The surface covered by the binder combines a helical stretch, where hydrophobic and charged side chains mingle, with neighbouring strands and loops. It belongs to a nucleotidyltransferase domain-containing protein from Myxococcota, and the binder is an antibody Fv.

Target sequence: MDAEHIAGVPRPPGPGGRPSTPLDVRPLRVLLERIEARFHPEQVWLFGSRARGEASPDSDWDLLVVVPDSLLDVDLDPVVAWRLQRGSGVRADVIPCRASEFRSDRDTVNTIAYSATHDGFRLDER

Starting Fv: VH: EVQLVQSGAEVKKPGESLKISCKGSGYTSTNFFIAWVRQMPGKGLEWMGMIWMRFLITRYSPSFQGQVTISADKSITTAYLQWSSLKASDTAMYYCARVDLDLGTEMEYWGQGTLVTVSS VL: DIVMTQTPLSSPVTLGQPASISCRSSQSLVDDDGDTYLSWLQQRPGQPPRLLIYKVSNRFSGVPDRFSGSGAGTDFTLKISRVEAEDVGVYYCMQNLVEPFTFGGGTKVEIK

Here is the predicted structure of the unmutated complex.
């Protein structure tokens, strides 16, 4: 098996949408399982410096978690979302957002949803 | 050394607007929350809400939603608490606190407080 | 909202003697990660609050070992093994499990 081919995980694009280096997203496995259990998300996106190929070794993983609109506002607590990464093997920012807000924002410059859809990767695709 | 320095005491009349500040220093990361906490004269502490400095995402206590605005300018590591129209019942001490994600979301460092007095 | 109830409201203590403060939450403060999100703050006269204890029993940096926290579920205790003059102030428990984060009503520790 080639060291550059990480099974079952999409390769994120580098700056400008081109691959710059292989990105191993297998370290996110535990965190993604916790996100699924907690939020039952419609989509999960990697965004930020790791998705753009600009990360340093100390960079956090930035995850946008698109959740059903039916979740109560109290269930979107970013502190609760942050706690999911504790003990998962990575340091990550987990940002929940409602599906309706995601759809509204993804074409709006300077939003997290825009950054995720233009420079990011979906992590929940099979 | 982590420090949070708040703007000075304010004496205001009902109906006036006000914006108070909390400037952080002694750290370089913006990946934390700044919480605002009210203490009415002779009373305990009330969490008003917080802002995630990195993403400028705000959360409000239901008791304060629509009553105040929390904002920030992360380029100068400063959070703000703002009223569009003050009431006499807004007379209180207002603290900012840094919420440390590594300790499990603890309010680990506090500003010195800003006394707001609203009277006719 | 999680209600936090402290007793006593006031605790006059002779210097060098122990003090004990109780806090009860209206529901469990245990998260799915197995941790319990109960903190203790100290507010000395004329000063801002400061963090003493987090996650029930962990002393924050710079907090003397005469302060200890204990408890589980919904019942928690802060103990000061030997009260010193600098320990005068109001002590608050706080839950940071879920928004809105909520505080107990406070317990005043004073020297008699």
């Amino acid at each position: 098996m080639d060291a550059e081919h990480i099974a079952g995980v999409p390769r994120p694009p580098g700056p400008g949408g081109r691959p710059s280096t292989p990105l191993d997203v297998r370290p996110l496995r535990v965190l993604l399982e916790r996100i699924e259990a907690r939020f039952h998300p419609e989509q999960v996106w990697l965004f930020g410096s790791r998705a753009r190929g600009e990360a340093s070794p100390d960079s956090d993983w930035d995850l946008l978690v698109v959740v059903p609109d039916s979740l109560l506002d109290v269930d979107l607590d970013p502190v609760v979302a942050w706690r999911l990464q504790r003990g998962s093997g990575v340091r990550a920012d987990v940002i929940p957002c409602r599906a309706s807000e995601f759809r509204s924002d993804r074409d709006t410059v300077n939003t997290i949803a825009y950054s995720a859809t233009h420079d990011g990767f979906r992590l929940d695709e099979r | 050394e982590v420090q949070l320095v708040q703007s000075g005491a304010e004496v205001k009349k009902p109906g006036e607007s006000l914006k108070i500040s909390c400037k952080g220093s002694g750290y370089t990361s913006t990946n934390f929350f700044i919480a605002w906490v009210r203490q009415m004269p002779g009373k305990g502490l009330e969490w008003m809400g917080m802002i995630w400095m990195r993403f400028l995402i705000t959360r409000y206590s239901p008791s304060f939603q629509g009553q105040v605005t929390i904002s920030a300018d992360k380029s100068i590591t400063t959070a703000y608490l703002q009223w569009s129209s003050l009431k006499a019942s807004d007379t209180a001490m207002y603290y900012c606190a840094r919420v440390d994600l590594d300790l499990g979301t603890e309010m680990e460092y506090w500003g010195q407080g800003t006394l707001v007095t609203v009277s006719s | 909202d999680i209600v936090m109830t402290q007793t006593p409201l006031s605790s006059p203590v002779t210097l060098g003697q122990p003090a004990s403060i109780s806090c009860r939450s209206s529901q469990s403060l245990v998260d799915d990660d197995g941790d319990t999100y109960l903190s203790w703050l100290q507010q000395r006269p004329g000063q801002p609050p400061r963090l003493l204890i987090y996650k029930v029993s962990n002393r924050f940096s710079g907090v003397p070992d005469r302060f200890s926290g204990s408890g589980a579920g919904t019942d928690f205790t802060l103990k000061i093994s030997r009260v010193e003059a600098e320990d005068v102030g109001v002590y608050y428990c706080m839950q940071n499990l879920v928004e809105p984060f909520t505080f107990g009503g406070g317990t005043k520790v004073e020297i008699k």

Binder residues carry the prefix H: or L: for the heavy or light chain, target residues carry none, and numbering is sequential along each chain. All structures and changes in binding described here are computational predictions, not experimental observations. Each mutant is built on and compared with the current lead, initially the starting Fv.

## Mutant 1: H:R59→H

In CDR-H2, H:R59 forms a salt bridge with D73, hydrogen-bonds to its backbone, and lies against L76 and P78. With histidine here, predicted binding falls far short of the current lead's. The mutant cannot be placed reliably on the target. Histidine, shorter and mostly uncharged, probably cannot maintain the link to D73.

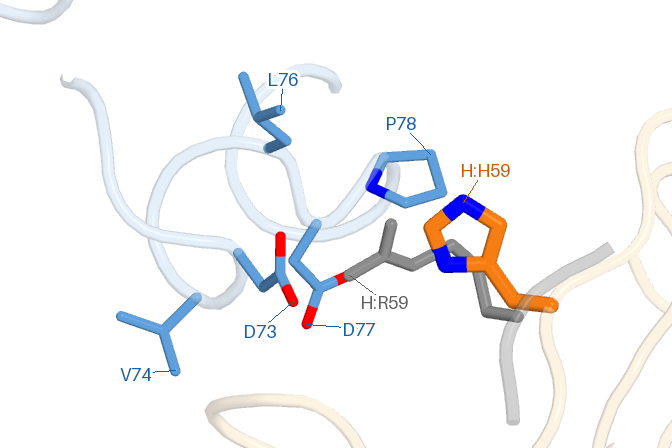
H:R59→H near D73, L76 and P78, with the old side chain gray, the new one orange and target residues blue. Each close-up shows one of several predicted models, with close polar atoms joined by dashes; the text follows the consensus of the predictions, so the two can differ.

## Mutant 2: H:F33→M

H:F33, in CDR-H1, rests on P78 and V79. The computed verdict on methionine is that it destabilizes binding. It touches the same residues, but the H:D102 salt bridge to R91 and the L:E99 backbone hydrogen bond to D77 disappear, suggesting that the cost arises elsewhere in the interface.

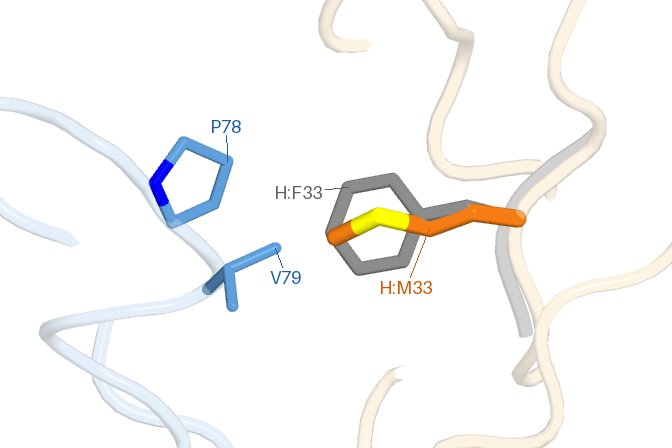
H:F33→M beside P78 and V79.

## Mutant 3: H:F33→I

Isoleucine replaces the same ring over P78 and V79. This substitution has essentially no effect on predicted binding. Isoleucine only grazes V79, and H:N31 loses its hydrogen bond to D60, but H:M50 now meets P78 and H:T105 meets W82. Packing by these neighbours may compensate for the missing ring.

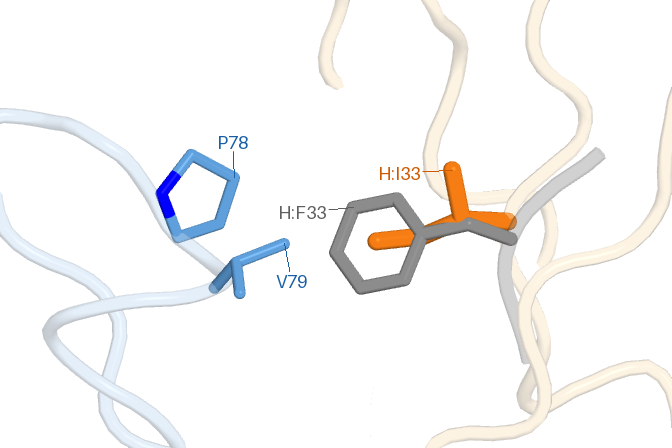
H:F33→I beside P78 and V79.

## Mutant 4: L:Y37→E

L:Y37, in CDR-L1, lies along R83 and hydrogen-bonds to R86. With glutamate, the modelled association is weaker than in the current lead. Yet both L:E37 and L:D31 gain salt bridges to R83 and R86, while H:M50 loses contact with V79. The ion pairs may not repay the cost of removing the ring and stripping water from another carboxylate in an already acidic loop.

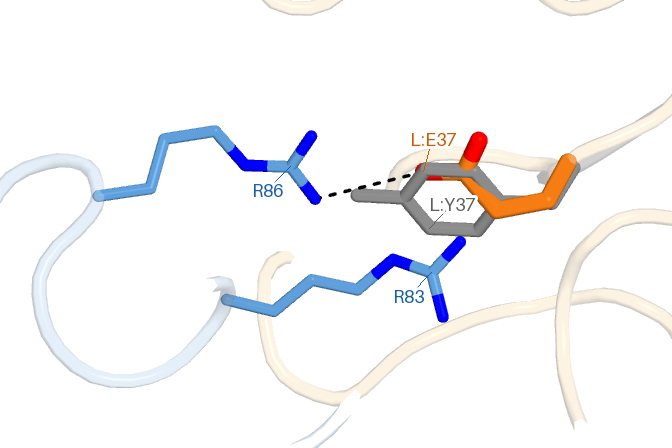
L:Y37→E with R83 and R86.

## Mutant 5: H:F55→T

H:F55, in CDR-H2, nestles among F47, D93, I95 and I112. The threonine mutant is predicted to underperform the current lead by a wide margin. No trustworthy binding geometry emerges, but a small polar side chain would presumably leave this largely hydrophobic patch uncovered.

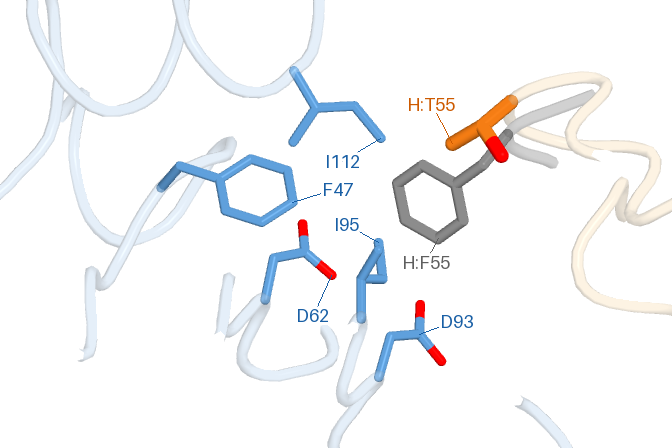
H:F55→T, superposed on the earlier design's pose, among F47, D62, D93, I95 and I112.

## Mutant 6: H:L101→F

H:L101, in CDR-H3, leans on W82. Phenylalanine is computed to destabilize binding. It also contacts W82 and finds no new partner, so the contacts do not explain the decline.

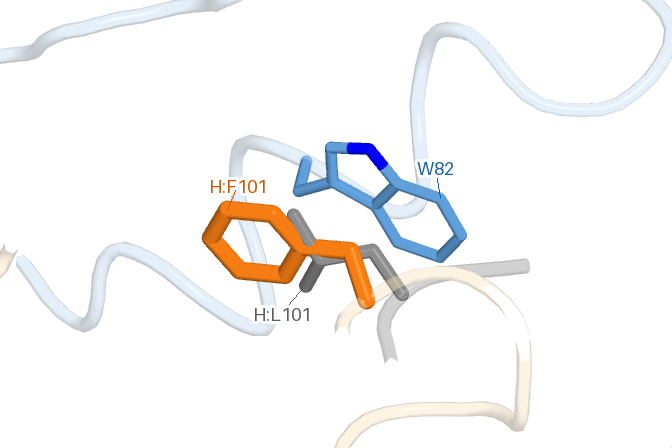
H:L101→F next to W82.

## Mutant 7: H:N31→Y

H:N31, in CDR-H1, hydrogen-bonds to D60 and D93. Introducing tyrosine severely impairs predicted binding. The mutant's position on the target is uncertain; the bulky ring probably cannot fit where the compact amide reaches both aspartates.

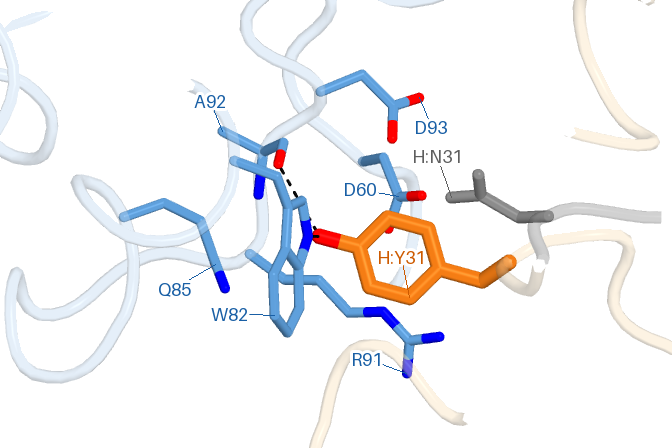
H:N31→Y with nearby D60, W82, R91 and D93.

## Mutant 8: H:G104→R

H:G104, in CDR-H3, hydrogen-bonds to R83 through its backbone. With arginine, binding is expected to be much weaker than in the current lead. No dependable model of the complex results. The loop may need glycine's small size or flexibility, and a positive charge could also repel R83.

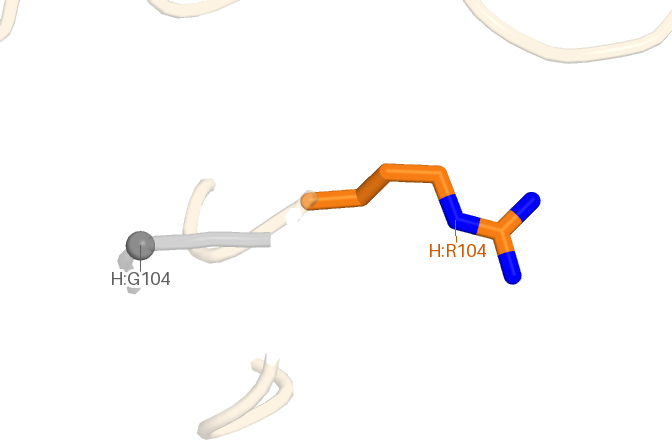
H:G104→R, superposed on the earlier design's pose, with no target residue close enough to draw.

## Mutant 9: H:R54→K

H:R54, in CDR-H2, forms salt bridges with D62 and D93. The lysine mutant outperforms the current lead in predicted binding. Lysine keeps both partners and adds D60, perhaps because its compact ammonium group fits among the clustered carboxylates better than arginine's broad guanidinium. The substitution is carried forward.

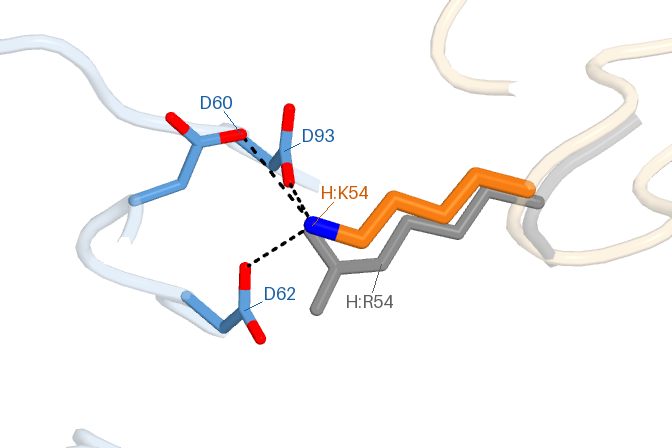
H:R54→K with D60, D62 and D93.

## Mutant 10: H:D102→N

H:D102, in CDR-H3, pairs with R91 in the starting Fv but merely brushes W82 in the current lead. The predicted effect of asparagine on binding is destabilizing. It hydrogen-bonds to R91, but L:F101 leaves V79, and L:E99 loses its backbone hydrogen bond to D77 and approaches the like-charged D73. These light-chain changes plausibly outweigh the new bond.

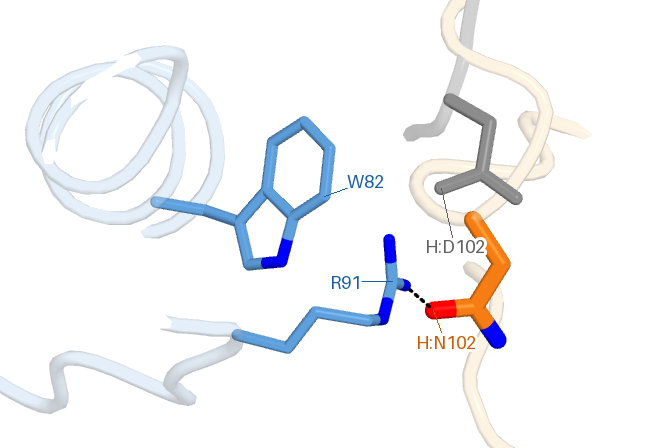
H:D102→N near W82 and R91, with the old binder superposed on the new pose.

## Mutant 11: H:E106→A

H:E106, in CDR-H3, makes no lasting contact with the target. Introducing alanine improves modelled binding. Alanine makes no lasting contact either, but L:D31 now lies against R83 and forms a salt bridge with it. Meanwhile H:T105 and L:N96 lose their hydrogen bonds to R83, and H:M50 parts from V79. The benefit seems indirect: removing a negative charge may free R83 to pair with L:D31. The substitution joins H:R54→K in the current lead.

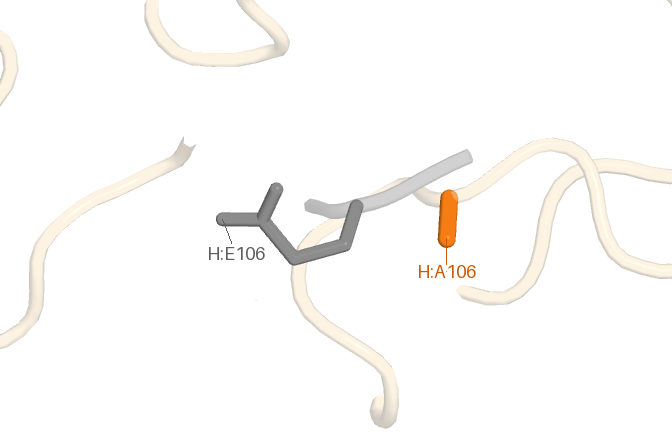
H:E106→A, with no target residue near enough to be shown.

## Mutant 12: H:L101→F

In this background H:L101 touches V79 as well as W82. With phenylalanine, computed binding is again weaker than in the current lead. Both contacts persist, leaving the cause unclear, although the larger ring may fit these surroundings less comfortably.

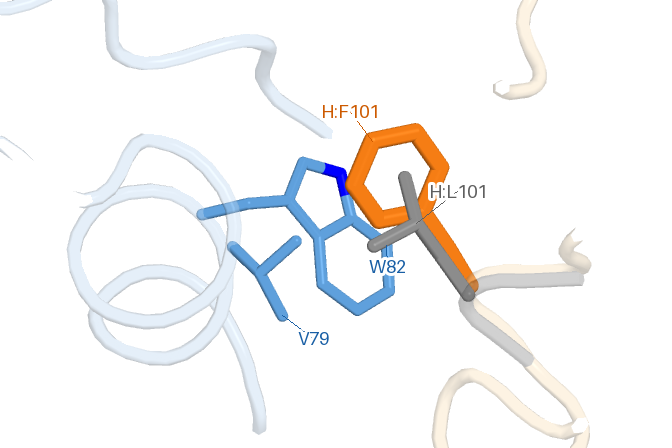
H:L101→F with V79 and W82.

## Mutant 13: L:E99→T

L:E99, in CDR-L3, sits against D77 and makes a backbone hydrogen bond to it, but brings like charges together. The threonine mutant's predicted binding surpasses the current lead's. Threonine retains the packing and backbone bond and adds a side-chain hydrogen bond to D77. Elsewhere, H:R59 reaches D77 and L:F101 meets V79, while H:F33 and H:L101 lose touch with V79. Exchanging repulsion for a hydrogen bond probably explains the gain, and the substitution is kept.

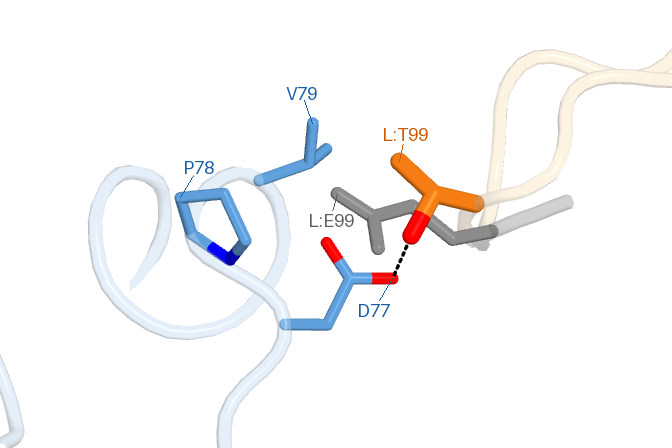
L:E99→T beside D77, P78 and V79.

## Mutant 14: H:L101→F

With L:T99 in place, H:L101 contacts only W82. Phenylalanine is now computed to be roughly neutral for binding. Its ring also contacts only W82. The earlier penalty apparently depends on the surrounding sequence in a way the contacts do not reveal, and leucine stays.

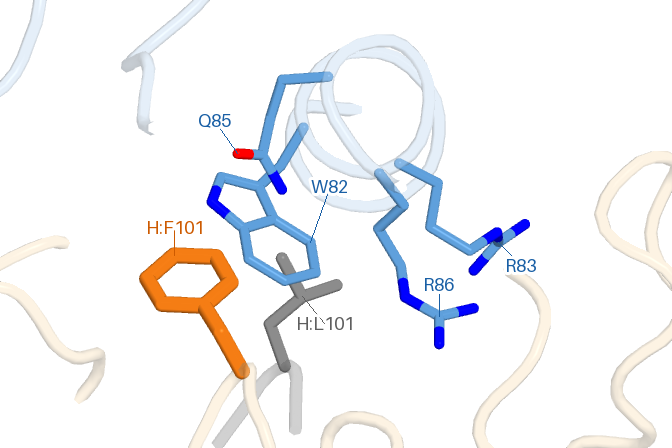
H:L101→F near W82, R83, Q85 and R86.

## Mutant 15: H:L101→V

Valine shortens the side chain that H:L101 presents to W82. The substitution leaves predicted binding about the same. Valine still reaches W82, which suggests that a modest hydrophobic group suffices. The current lead is unchanged.

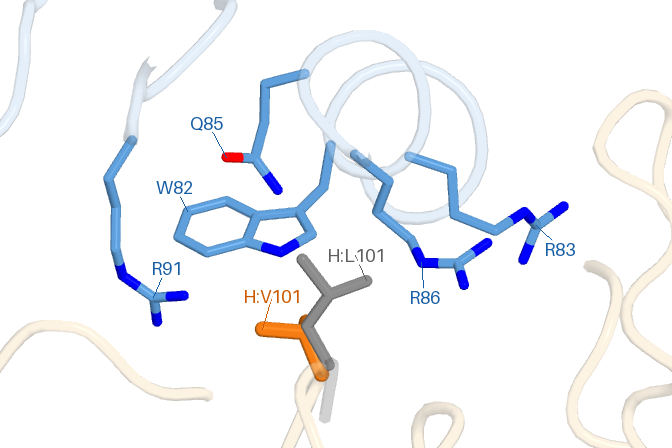
H:L101→V near W82, R83, Q85, R86 and R91.

## The resulting interface

The best design overall is H:R54→K/H:E106→A/L:E99→T, which is predicted to bind far better than the starting Fv and has a confidently modelled interface.

Final Fv: VH: EVQLVQSGAEVKKPGESLKISCKGSGYTSTNFFIAWVRQMPGKGLEWMGMIWMKFLITRYSPSFQGQVTISADKSITTAYLQWSSLKASDTAMYYCARVDLDLGTAMEYWGQGTLVTVSS VL: DIVMTQTPLSSPVTLGQPASISCRSSQSLVDDDGDTYLSWLQQRPGQPPRLLIYKVSNRFSGVPDRFSGSGAGTDFTLKISRVEAEDVGVYYCMQNLVTPFTFGGGTKVEIK

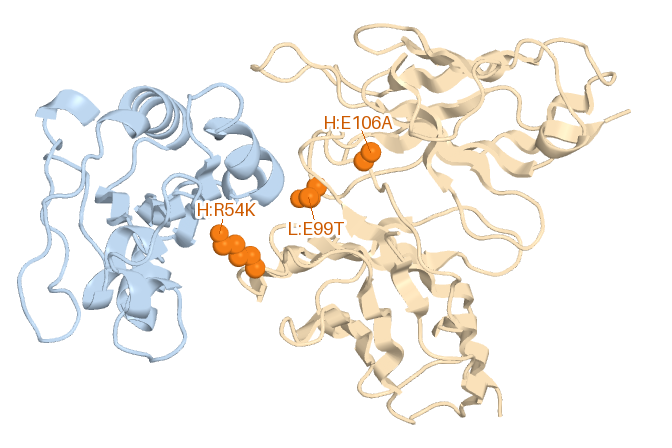
The final complex, with the target pale blue, the binder pale orange and the side chains that differ from the start as orange spheres.

At the acidic cluster of D60, D62 and D93, the predictions favor lysine at H:54 and a compact hydrogen-bonding residue at H:31. They favor a large hydrophobic ring at H:55 over F47, I95 and I112, flanked by H:W52 and H:I57. Along the helical stretch, they prefer a long cation at H:59 for D73 and a neutral hydrogen-bond donor at L:99 for D77. R83 and R86 are met by tyrosine at L:37 and aspartates at L:31, L:33 and L:35.

In CDR-H3, glycine at H:104, aspartate at H:102 and alanine at H:106 are preferred to the alternatives tried. H:101 needs no more bulk than leucine or valine, and in CDR-H1, H:33 accepts isoleucine but fares worse with methionine. The predictions argue against bulky residues at H:31 or H:104, shorter ones at H:55 or H:59, a carboxylate beside D77, and trading the L:37 ring for extra salt bridges.